# Sequence changes in a nanobody against a DUF3892 domain-containing protein from Algoriphagus

The target was a DUF3892 domain-containing protein from Algoriphagus; the chain used may be one domain of it. DUF marks a domain of unknown function. The binder was a nanobody of 124 residues. Structures and outcomes alike were computed, not measured, and whether any of these designs really binds is unknown. Residues are numbered sequentially along each chain, not by an antibody scheme.

Target sequence: MTRLRILCCKKFQDSEQKIEITQVGGVNARGEKWAISTKDAVHGIQNGDYEFYIVHEFQELEVLVSEDPEKHLFARGLGYLHNLLEDLPDCP

Starting binder sequence: QVQLVESGGGLVQAGDSLRVSCAGSGFDFDSYDLGWFRQAPGKEREFVASITFVGVTFYADSVRGRFTISRDNAESMMYLQMNSLKPEDTAVYYCAAITFPDDDDEGSPSSQYWGQGTQVTVSS

Computed backbone of the complex, before any changes:
Amino acid sequence: MTRLRILCCKKFQDSEQKIEITQVGGVNARGEKWAISTKDAVHGIQNGDYEFYIVHEFQELEVLVSEDPEKHLFARGLGYLHNLLEDLPDCP
Amino acid sequence: QVQLVESGGGLVQAGDSLRVSCAGSGFDFDSYDLGWFRQAPGKEREFVASITFVGVTFYADSVRGRFTISRDNAESMMYLQMNSLKPEDTAVYYCAAITFPDDDDEGSPSSQYWGQGTQVTVSS
Repeated sequence: MTRLRILCCKKFQDSEQKIEITQVGGVNARGEKWAISTKDAVHGIQNGDYEFYIVHEFQELEVLVSEDPEKHLFARGLGYLHNLLEDLPDCP
Repeated sequence: QVQLVESGGGLVQAGDSLRVSCAGSGFDFDSYDLGWFRQAPGKEREFVASITFVGVTFYADSVRGRFTISRDNAESMMYLQMNSLKPEDTAVYYCAAITFPDDDDEGSPSSQYWGQGTQVTVSS
């Protein structure tokens, strides 16, 4: 099990549709950049290969896979209704 | 041994700018996320801004566009440039540093350090 901190994501929004997170990325403990598609991140979580988290206001929040058929990544903070992954900056 | 020391607070008028600084010592400064929190009289401490160990910044909505956080790892310093100050910004400003465990190292605890705070007062 590899635990990784997500520092950025790539977002896609067609016209007036909802925001979709298509990629997540970060920097590992050795200073190496990594990026993985949402599809591969979901697969890695479900297989037990990966665990992801974000840091929001100095608190760790786990990244989960939605129950919807289209499987999305999300992070929920206490008192927040929206997906906090959407608040991350775009990956370079 | 570990120290975070704020400086640069003071009394200013609404619309003024002020830069507060935080000096870190006694720990591996470069590997920590850094942040500013503030606490006004009678209120809970609230998040102001943070900067990750790789330089990504985050801001509370109330300060976005007016405040800029930065870090200088060579000098072990963090800064908060506060522009267009408002009376509502009056508070004690605390710097903080935190790191999280590496992957696969379940035995490594997070470490969190706080400074003593510096008073910023904005008169109307």

In the starting model, all three CDRs and part of the framework met the target. Asp33 in CDR1 formed a salt bridge with target Arg5. In CDR2, Ser50 lay against target Phe58, Val54 against Leu7, Val56 against Pro89 and the binder's own Phe58 against Leu88. In CDR3, Ile98 touched target Phe58, while Phe100 reached target Val55, Phe58 and Glu60. Asp102 and Asp103 sat near the strand and loop residues Ala29, Thr2 and Arg3. Framework residues Phe37 and Phe47 contacted target Phe58 and Glu57. The site was thus a greasy patch centered on an aromatic ring, with arginines close by.

Each round below changed the best design so far, called the parent.

**Round 1.** The changes were D33I in CDR1 and T52E in CDR2. Note re D33I with T52E: the pair was predicted to weaken affinity for the target greatly, and the starting design stayed the parent. Asp33 had paired with target Arg5, and Thr52 had made only light contact with the same arginine. The variant's model was too uncertain to show what replaced these contacts. Isoleucine carries no charge, so losing the partner for Arg5 probably hurt, though the share due to T52E is unknown.

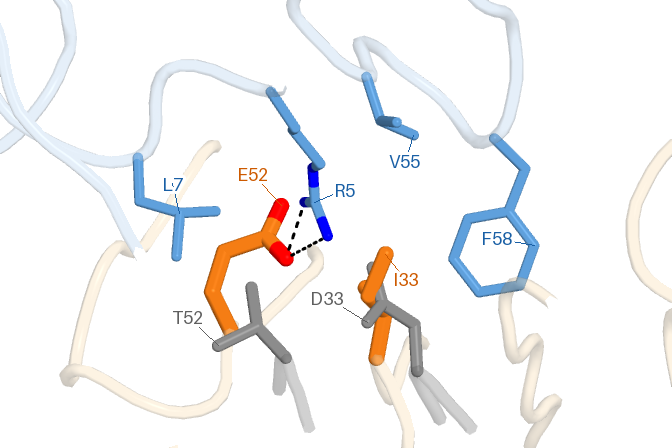
Close-up of D33I and T52E, with the old side chains gray, the new ones orange and target residues Arg5, Leu7, Val55 and Phe58 blue. Dashes in these pictures mark polar contacts in a single prediction; the description keeps to bonds found in a majority of the models.

**Round 2.** The changes were T52D in CDR2 and I98V in CDR3. The variant was expected to show stronger binding than the parent, and it became the new parent. Asp52 touched target Arg5 lightly, as Thr52 had, and also reached Leu7. Val98 kept the contact with target Phe58. Nearby, the Asp102 side chain gave up Ala29 and formed a hydrogen bond to the backbone of Arg5. That new polar contact may explain part of the gain, but the two changes were not separated.

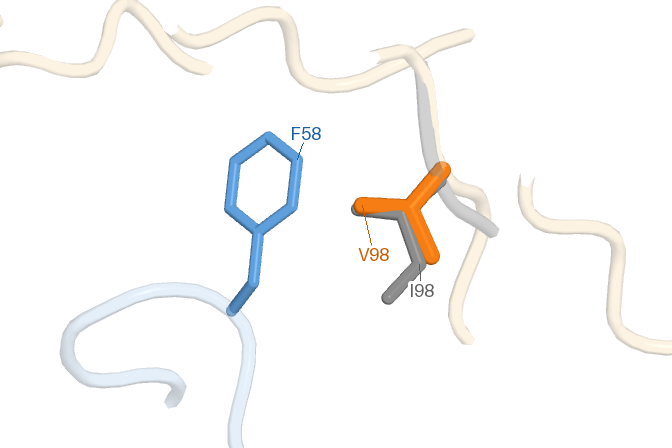
Close-up of I98V beside target Phe58.

**Round 3.** The changes were D33F in CDR1 and A97L in CDR3. Compared with the parent, the variant was predicted to bind much more weakly, and it was dropped. Asp33 had held its salt bridge with target Arg5; Ala97 had only grazed target Phe58. No trustworthy placement emerged for either new side chain. Phenylalanine is large and uncharged, so it could not have replaced the ionic pair, which is a likely but unproven cause.

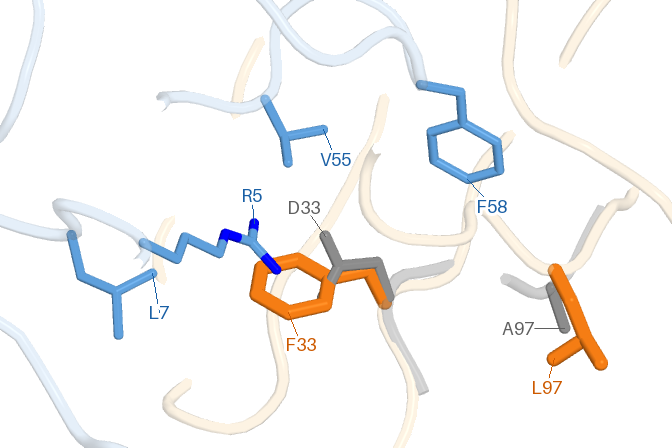
Close-up of D33F and A97L, the variant laid onto the earlier design's pose, with target residues Arg5, Leu7, Val55 and Phe58.

**Round 4.** The changes were L34K in CDR1 and D52I in CDR2. The variant — a drop; it was modelled as binding the target worse than the parent. Lys34 touched target Phe58 as lightly as Leu34 had, and Ile52 still lay near Arg5 and Leu7. The hydrogen bond from Asp102 to the backbone of Arg5 disappeared. Removing an acidic group beside an arginine may also have cost something, but L34K could have contributed.

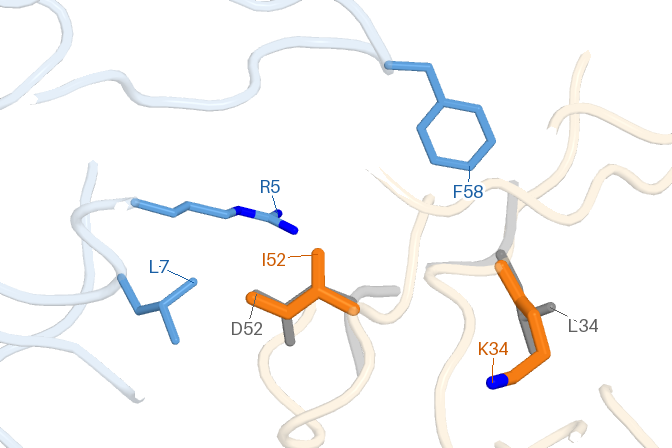
Close-up of D52I and L34K, with target residues Arg5, Leu7 and Phe58.

**Round 5.** The changes were S50V in CDR2 and D104S in CDR3. Note re S50V with D104S: the pair was predicted to weaken affinity for the target by a large margin, so the parent was kept. Val50 still lay against target Phe58, as Ser50 had. Asp104 had formed a salt bridge with target Arg30, whereas Ser104 made no steady contact, and Asp103 lost its hold on Arg3. These losses point the same way as the outcome, but do not show which change was responsible or why the drop was so large.

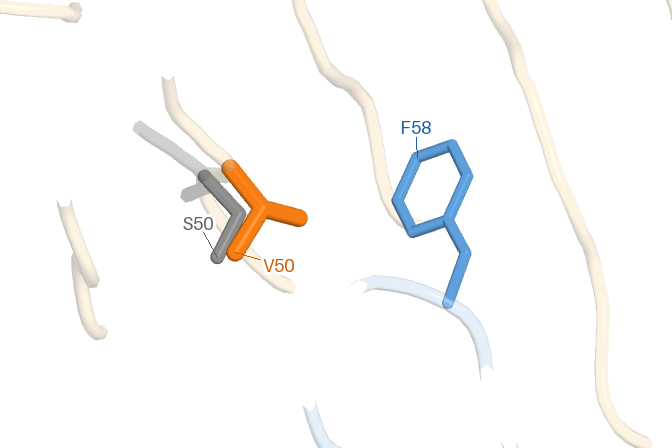
Close-up of S50V beside target Phe58.

**Round 6.** The changes were F53L in CDR2 and F100N in CDR3. The variant was expected to show far weaker binding than the parent, and it was not carried forward. Phe53 had rested on target Leu7, and Phe100 had spanned target Tyr53, Val55, Phe58 and Glu60. The new model was not reliable enough to assign contacts. Asparagine is polar and smaller than phenylalanine, so it probably filled this largely greasy surface poorly; the effect of F53L cannot be isolated.

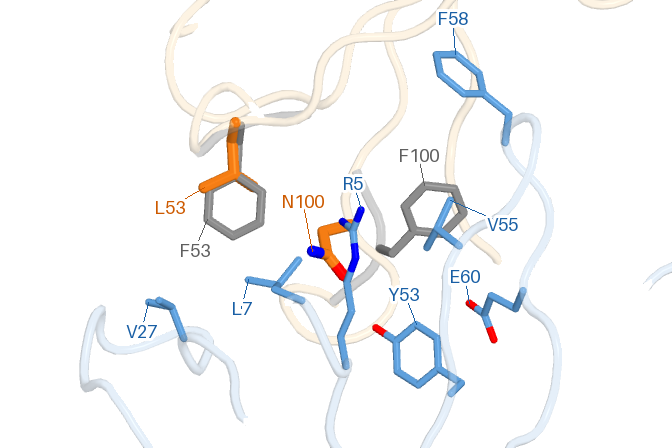
Close-up of F100N and F53L, the variant laid onto the earlier design's pose, with target residues Arg5, Leu7, Val27, Tyr53, Val55, Phe58 and Glu60.

**Round 7.** The changes were D33E in CDR1 and S50I in CDR2. Set against the parent, the variant was predicted to bind much more weakly, and the parent stood. Asp33 had paired with target Arg5, and Ser50 had sat against target Phe58. Neither replacement could be placed with confidence. Glutamate keeps the negative charge but is longer, so charge alone may not satisfy this position; the larger, greasier Ile50 is an equally open explanation.

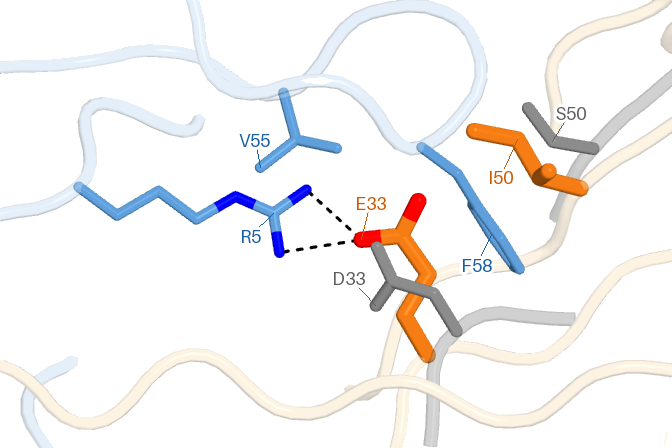
Close-up of D33E and S50I, with target residues Arg5, Val55 and Phe58.

**Round 8.** The changes were D52T in CDR2, which restored the original threonine, and D103G in CDR3. The variant — a drop; it was predicted to bind the target worse than the parent. Thr52 kept a light touch on target Arg5 but lost Leu7. Gly103 gave up the side-chain contact with Arg3, yet formed a backbone-to-backbone hydrogen bond with it. The loss of acidic charge near Arg5 is a plausible reason, although the two changes came together.

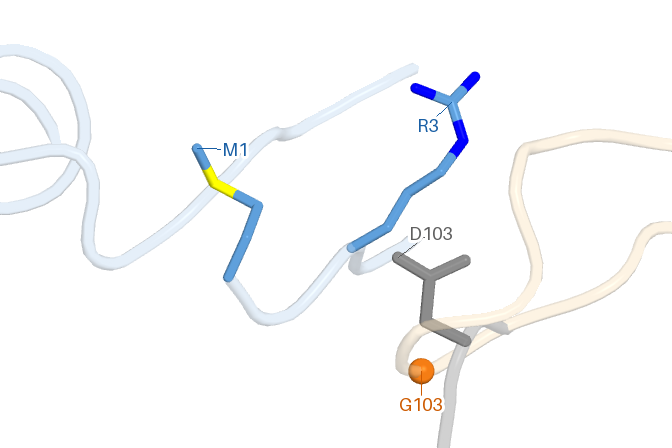
Close-up of D103G, with target residues Met1 and Arg3.

**Round 9.** The changes were F53R in CDR2 and F100I in CDR3. Note re F53R with F100I: the pair was predicted to weaken affinity for the target severely, and it was set aside. The parent's Phe53 had covered target Leu7, while Phe100 had covered Tyr53, Val55, Phe58 and Glu60. The variant's contacts could not be modelled dependably. Isoleucine is greasy but lacks an aromatic ring, and arginine brings charge to a greasy contact; either could have done the harm.

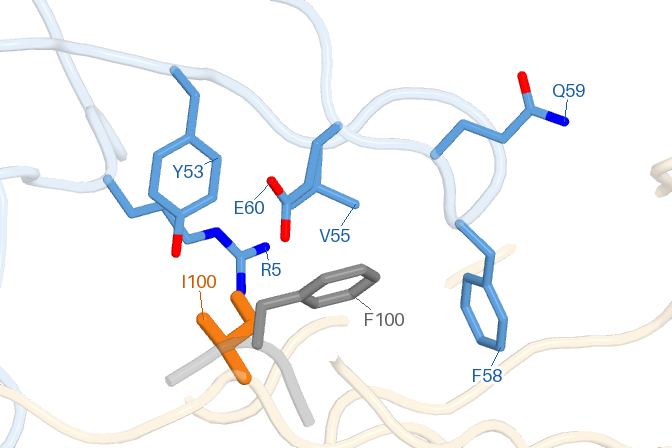
Close-up of F100I, the variant laid onto the earlier design's pose, with target residues Arg5, Tyr53, Val55, Phe58, Gln59 and Glu60.

**Round 10.** The changes were L34K in CDR1 and V98L in CDR3. The variant was expected to show far weaker binding than the parent, which was retained. Lys34 still grazed target Phe58, and Leu98 still lay against it. Ser110 gained a hydrogen bond to Glu60, and the Gln112 side chain gained one to the backbone of Phe58. Against that, Phe100 lost target Tyr53 and Phe58, and Asp102 lost its bond to the Arg5 backbone. Losing those aromatic contacts probably outweighed the new polar ones.

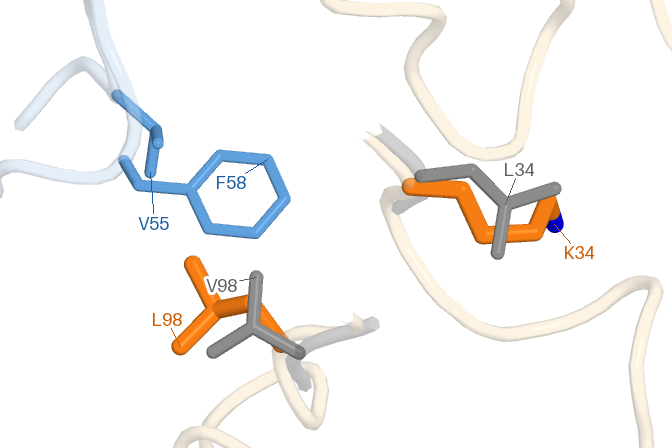
Close-up of V98L and L34K, with target residues Val55 and Phe58.

**Round 11.** The changes were D33E in CDR1 and D104E in CDR3. Measured against the parent by prediction alone, the variant bound much more weakly, and it went no further. In the parent, Asp33 paired with target Arg5 and Asp104 with target Arg30. Neither glutamate had a dependable placement. Both changes preserved charge while adding length, so a poorer fit is possible, but the model cannot say at which position.

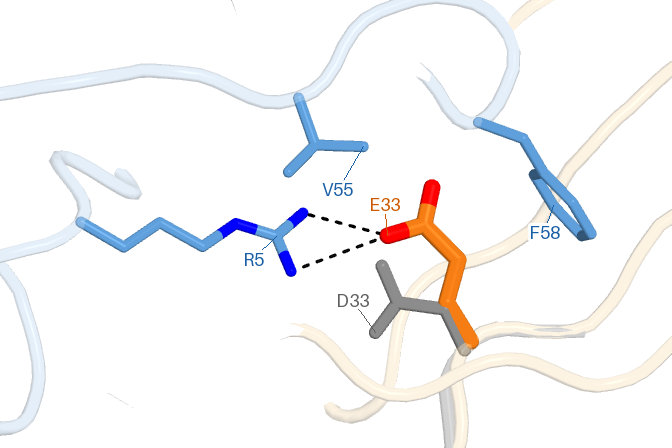
Close-up of D33E, with target residues Arg5, Val55 and Phe58.

**Round 12.** The changes were F58S in CDR2 and A96S in CDR3. The variant — no gain, no loss; its predicted binding was about equal to the parent's, which was kept. The binder's Phe58 had only brushed target Asp87 and Leu88, and Ser58 made no steady contact. Ser96 touched target Phe58 more lightly than Ala96 had, and Asp103 lost Arg3. In return, Asp33 came against target Phe58 and Asp52 formed a salt bridge with Arg5. The new charge pairing may have offset the losses.

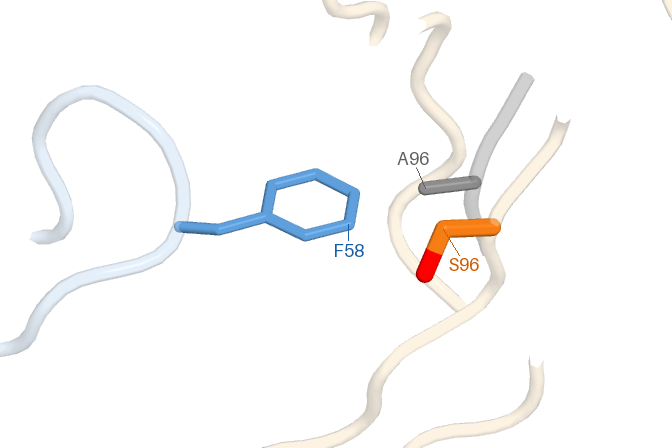
Close-up of A96S beside target Phe58.

**Round 13.** The changes were T99Y and D104E, both in CDR3. Note re T99Y with D104E: the pair was predicted to improve affinity for the target, and it became the new parent. Neither Thr99 nor Tyr99 touched the target steadily. Glu104 gave up the salt bridge with target Arg30 for a light contact with Arg3, and the Asp103 side chain also left Arg3. Asp33 gained contact with target Phe58. These contacts do not clearly explain the gain.

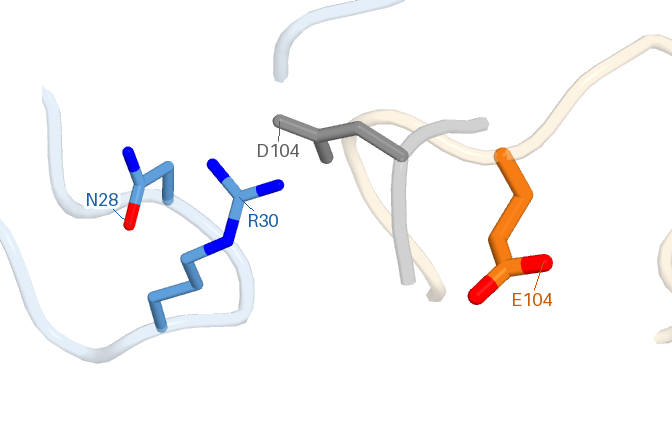
Close-up of D104E, with target residues Asn28 and Arg30.

**Round 14.** The changes were D33N in CDR1 and F53H in CDR2. The variant was expected to show far weaker binding than the parent, and the parent remained. Asp33 had paired with target Arg5 and lain against Phe58; Phe53 had covered Leu7 and Val27. The new side chains could not be placed reliably. Asparagine is close to aspartate in size but uncharged, so loss of the ionic pair is a reasonable inference, with F53H a possible contributor.

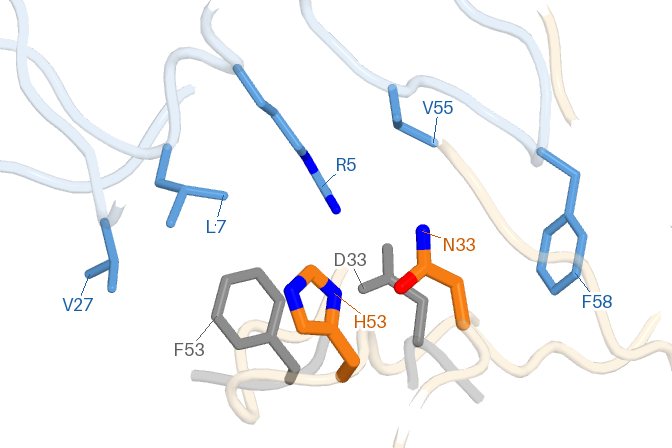
Close-up of D33N and F53H, with target residues Arg5, Leu7, Val27, Val55 and Phe58.

**Round 15.** The changes were V56T in CDR2 and D103G in CDR3. Compared with the parent, the variant was predicted to bind more tightly, and it was carried forward as the new parent. Thr56 kept the contact with target Pro89, and Gly103 kept the backbone-to-backbone hydrogen bond with Arg3. The binder's Phe58 settled against target Leu88, while Phe100 lost Tyr53. Since the bond to Arg3 runs through the backbone, position 103 probably did not need its acidic side chain here.

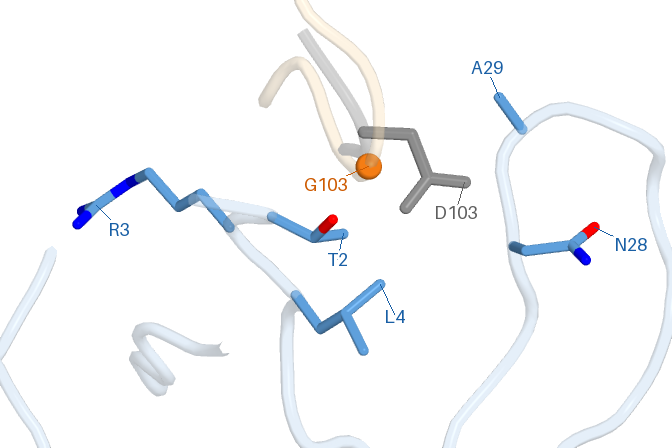
Close-up of D103G, with target residues Thr2, Arg3, Leu4, Asn28 and Ala29.

**Round 16.** The changes were A96Y and V98F, both in CDR3. The variant — no gain, no loss; it was predicted to bind about as well as the parent, which was kept. Tyr96 and Phe98 both stayed against target Phe58, as the smaller residues had. Framework Phe47 gained contact with that ring, while the binder's Phe58 lost Leu88. The extra aromatic surface seems to have been tolerated without adding a net benefit.

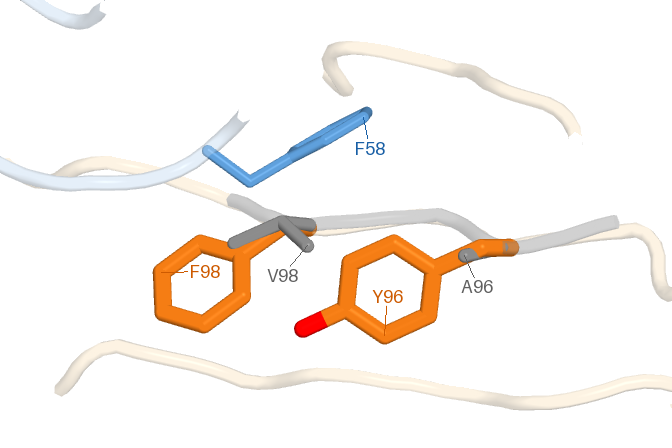
Close-up of A96Y and V98F beside target Phe58.

**Round 17.** The changes were F100N and G103L, both in CDR3. Note re F100N with G103L: the pair was predicted to weaken affinity for the target greatly, and it was rejected. Asn100 hydrogen-bonded to Glu60 and, through its backbone, to target Tyr53; it kept Val55 but lost Phe58. Leu103 retained the backbone bond with Arg3 and added side-chain contact. Polar bonds at position 100 probably did not make up for the lost aromatic contact.

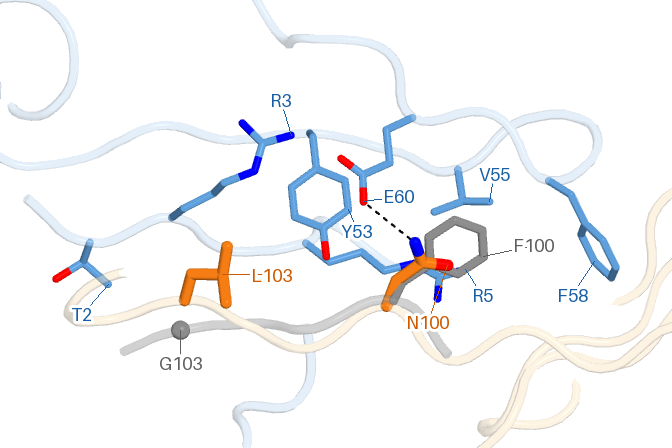
Close-up of F100N and G103L, with target residues Thr2, Arg3, Arg5, Tyr53, Val55, Phe58 and Glu60.

The best design overall was the one from round 15, carrying T52D, V56T, I98V, T99Y, D103G and D104E. It was predicted to bind far better than the starting design.

Final binder sequence: QVQLVESGGGLVQAGDSLRVSCAGSGFDFDSYDLGWFRQAPGKEREFVASIDFVGTTFYADSVRGRFTISRDNAESMMYLQMNSLKPEDTAVYYCAAVYFPDGEDEGSPSSQYWGQGTQVTVSS

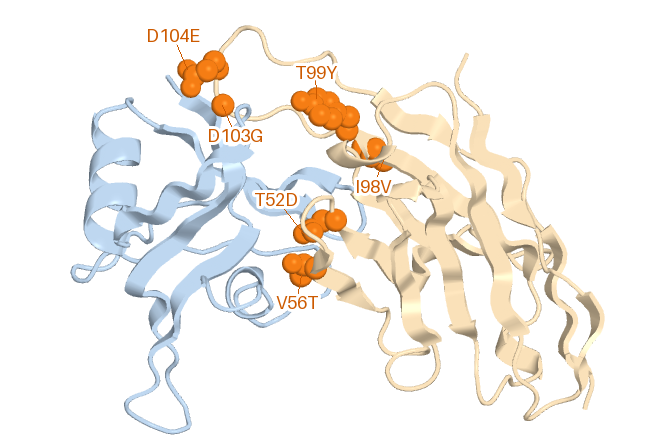
The whole final complex, with the target pale blue, the binder pale orange and the side chains that differ from the start shown as orange spheres.

**What this target wants from a binder**

The predictions favor an acidic residue of aspartate's size at position 33, facing target Arg5. Isoleucine, phenylalanine, glutamate and asparagine all came with large predicted losses, though always beside a second change. They also favor phenylalanine at position 100, against target Val55, Phe58 and Glu60; asparagine and isoleucine fared badly in every pairing. Phenylalanine at 53, over Leu7 and Val27, looks worth keeping, but its replacements were never tested apart from changes at 33 or 100.

Aspartate at position 52 appears to suit the surroundings of Arg5 better than threonine or isoleucine. At 98, valine served well against target Phe58, and phenylalanine was tolerated alongside A96Y; leucine was tried only with L34K, a change best avoided because both of its rounds went poorly. Serine at 50 is the cautious choice, since valine and isoleucine each appeared in much weaker variants. The Asp102 bond to the Arg5 backbone also merits protection: both rounds that lost it were predicted to be worse.

Other positions seem more forgiving. Threonine at 56 and glycine at 103 were accepted together, and serine at binder position 58 cost nothing overall when paired with A96S. Glutamate at 104 worked with T99Y, so the salt bridge to Arg30 does not look essential. In short, the predictions favor a compact acid for Arg5, an aromatic ring at position 100 and small greasy contacts around target Phe58, and they advise against trading these for polar, longer or wrongly charged side chains.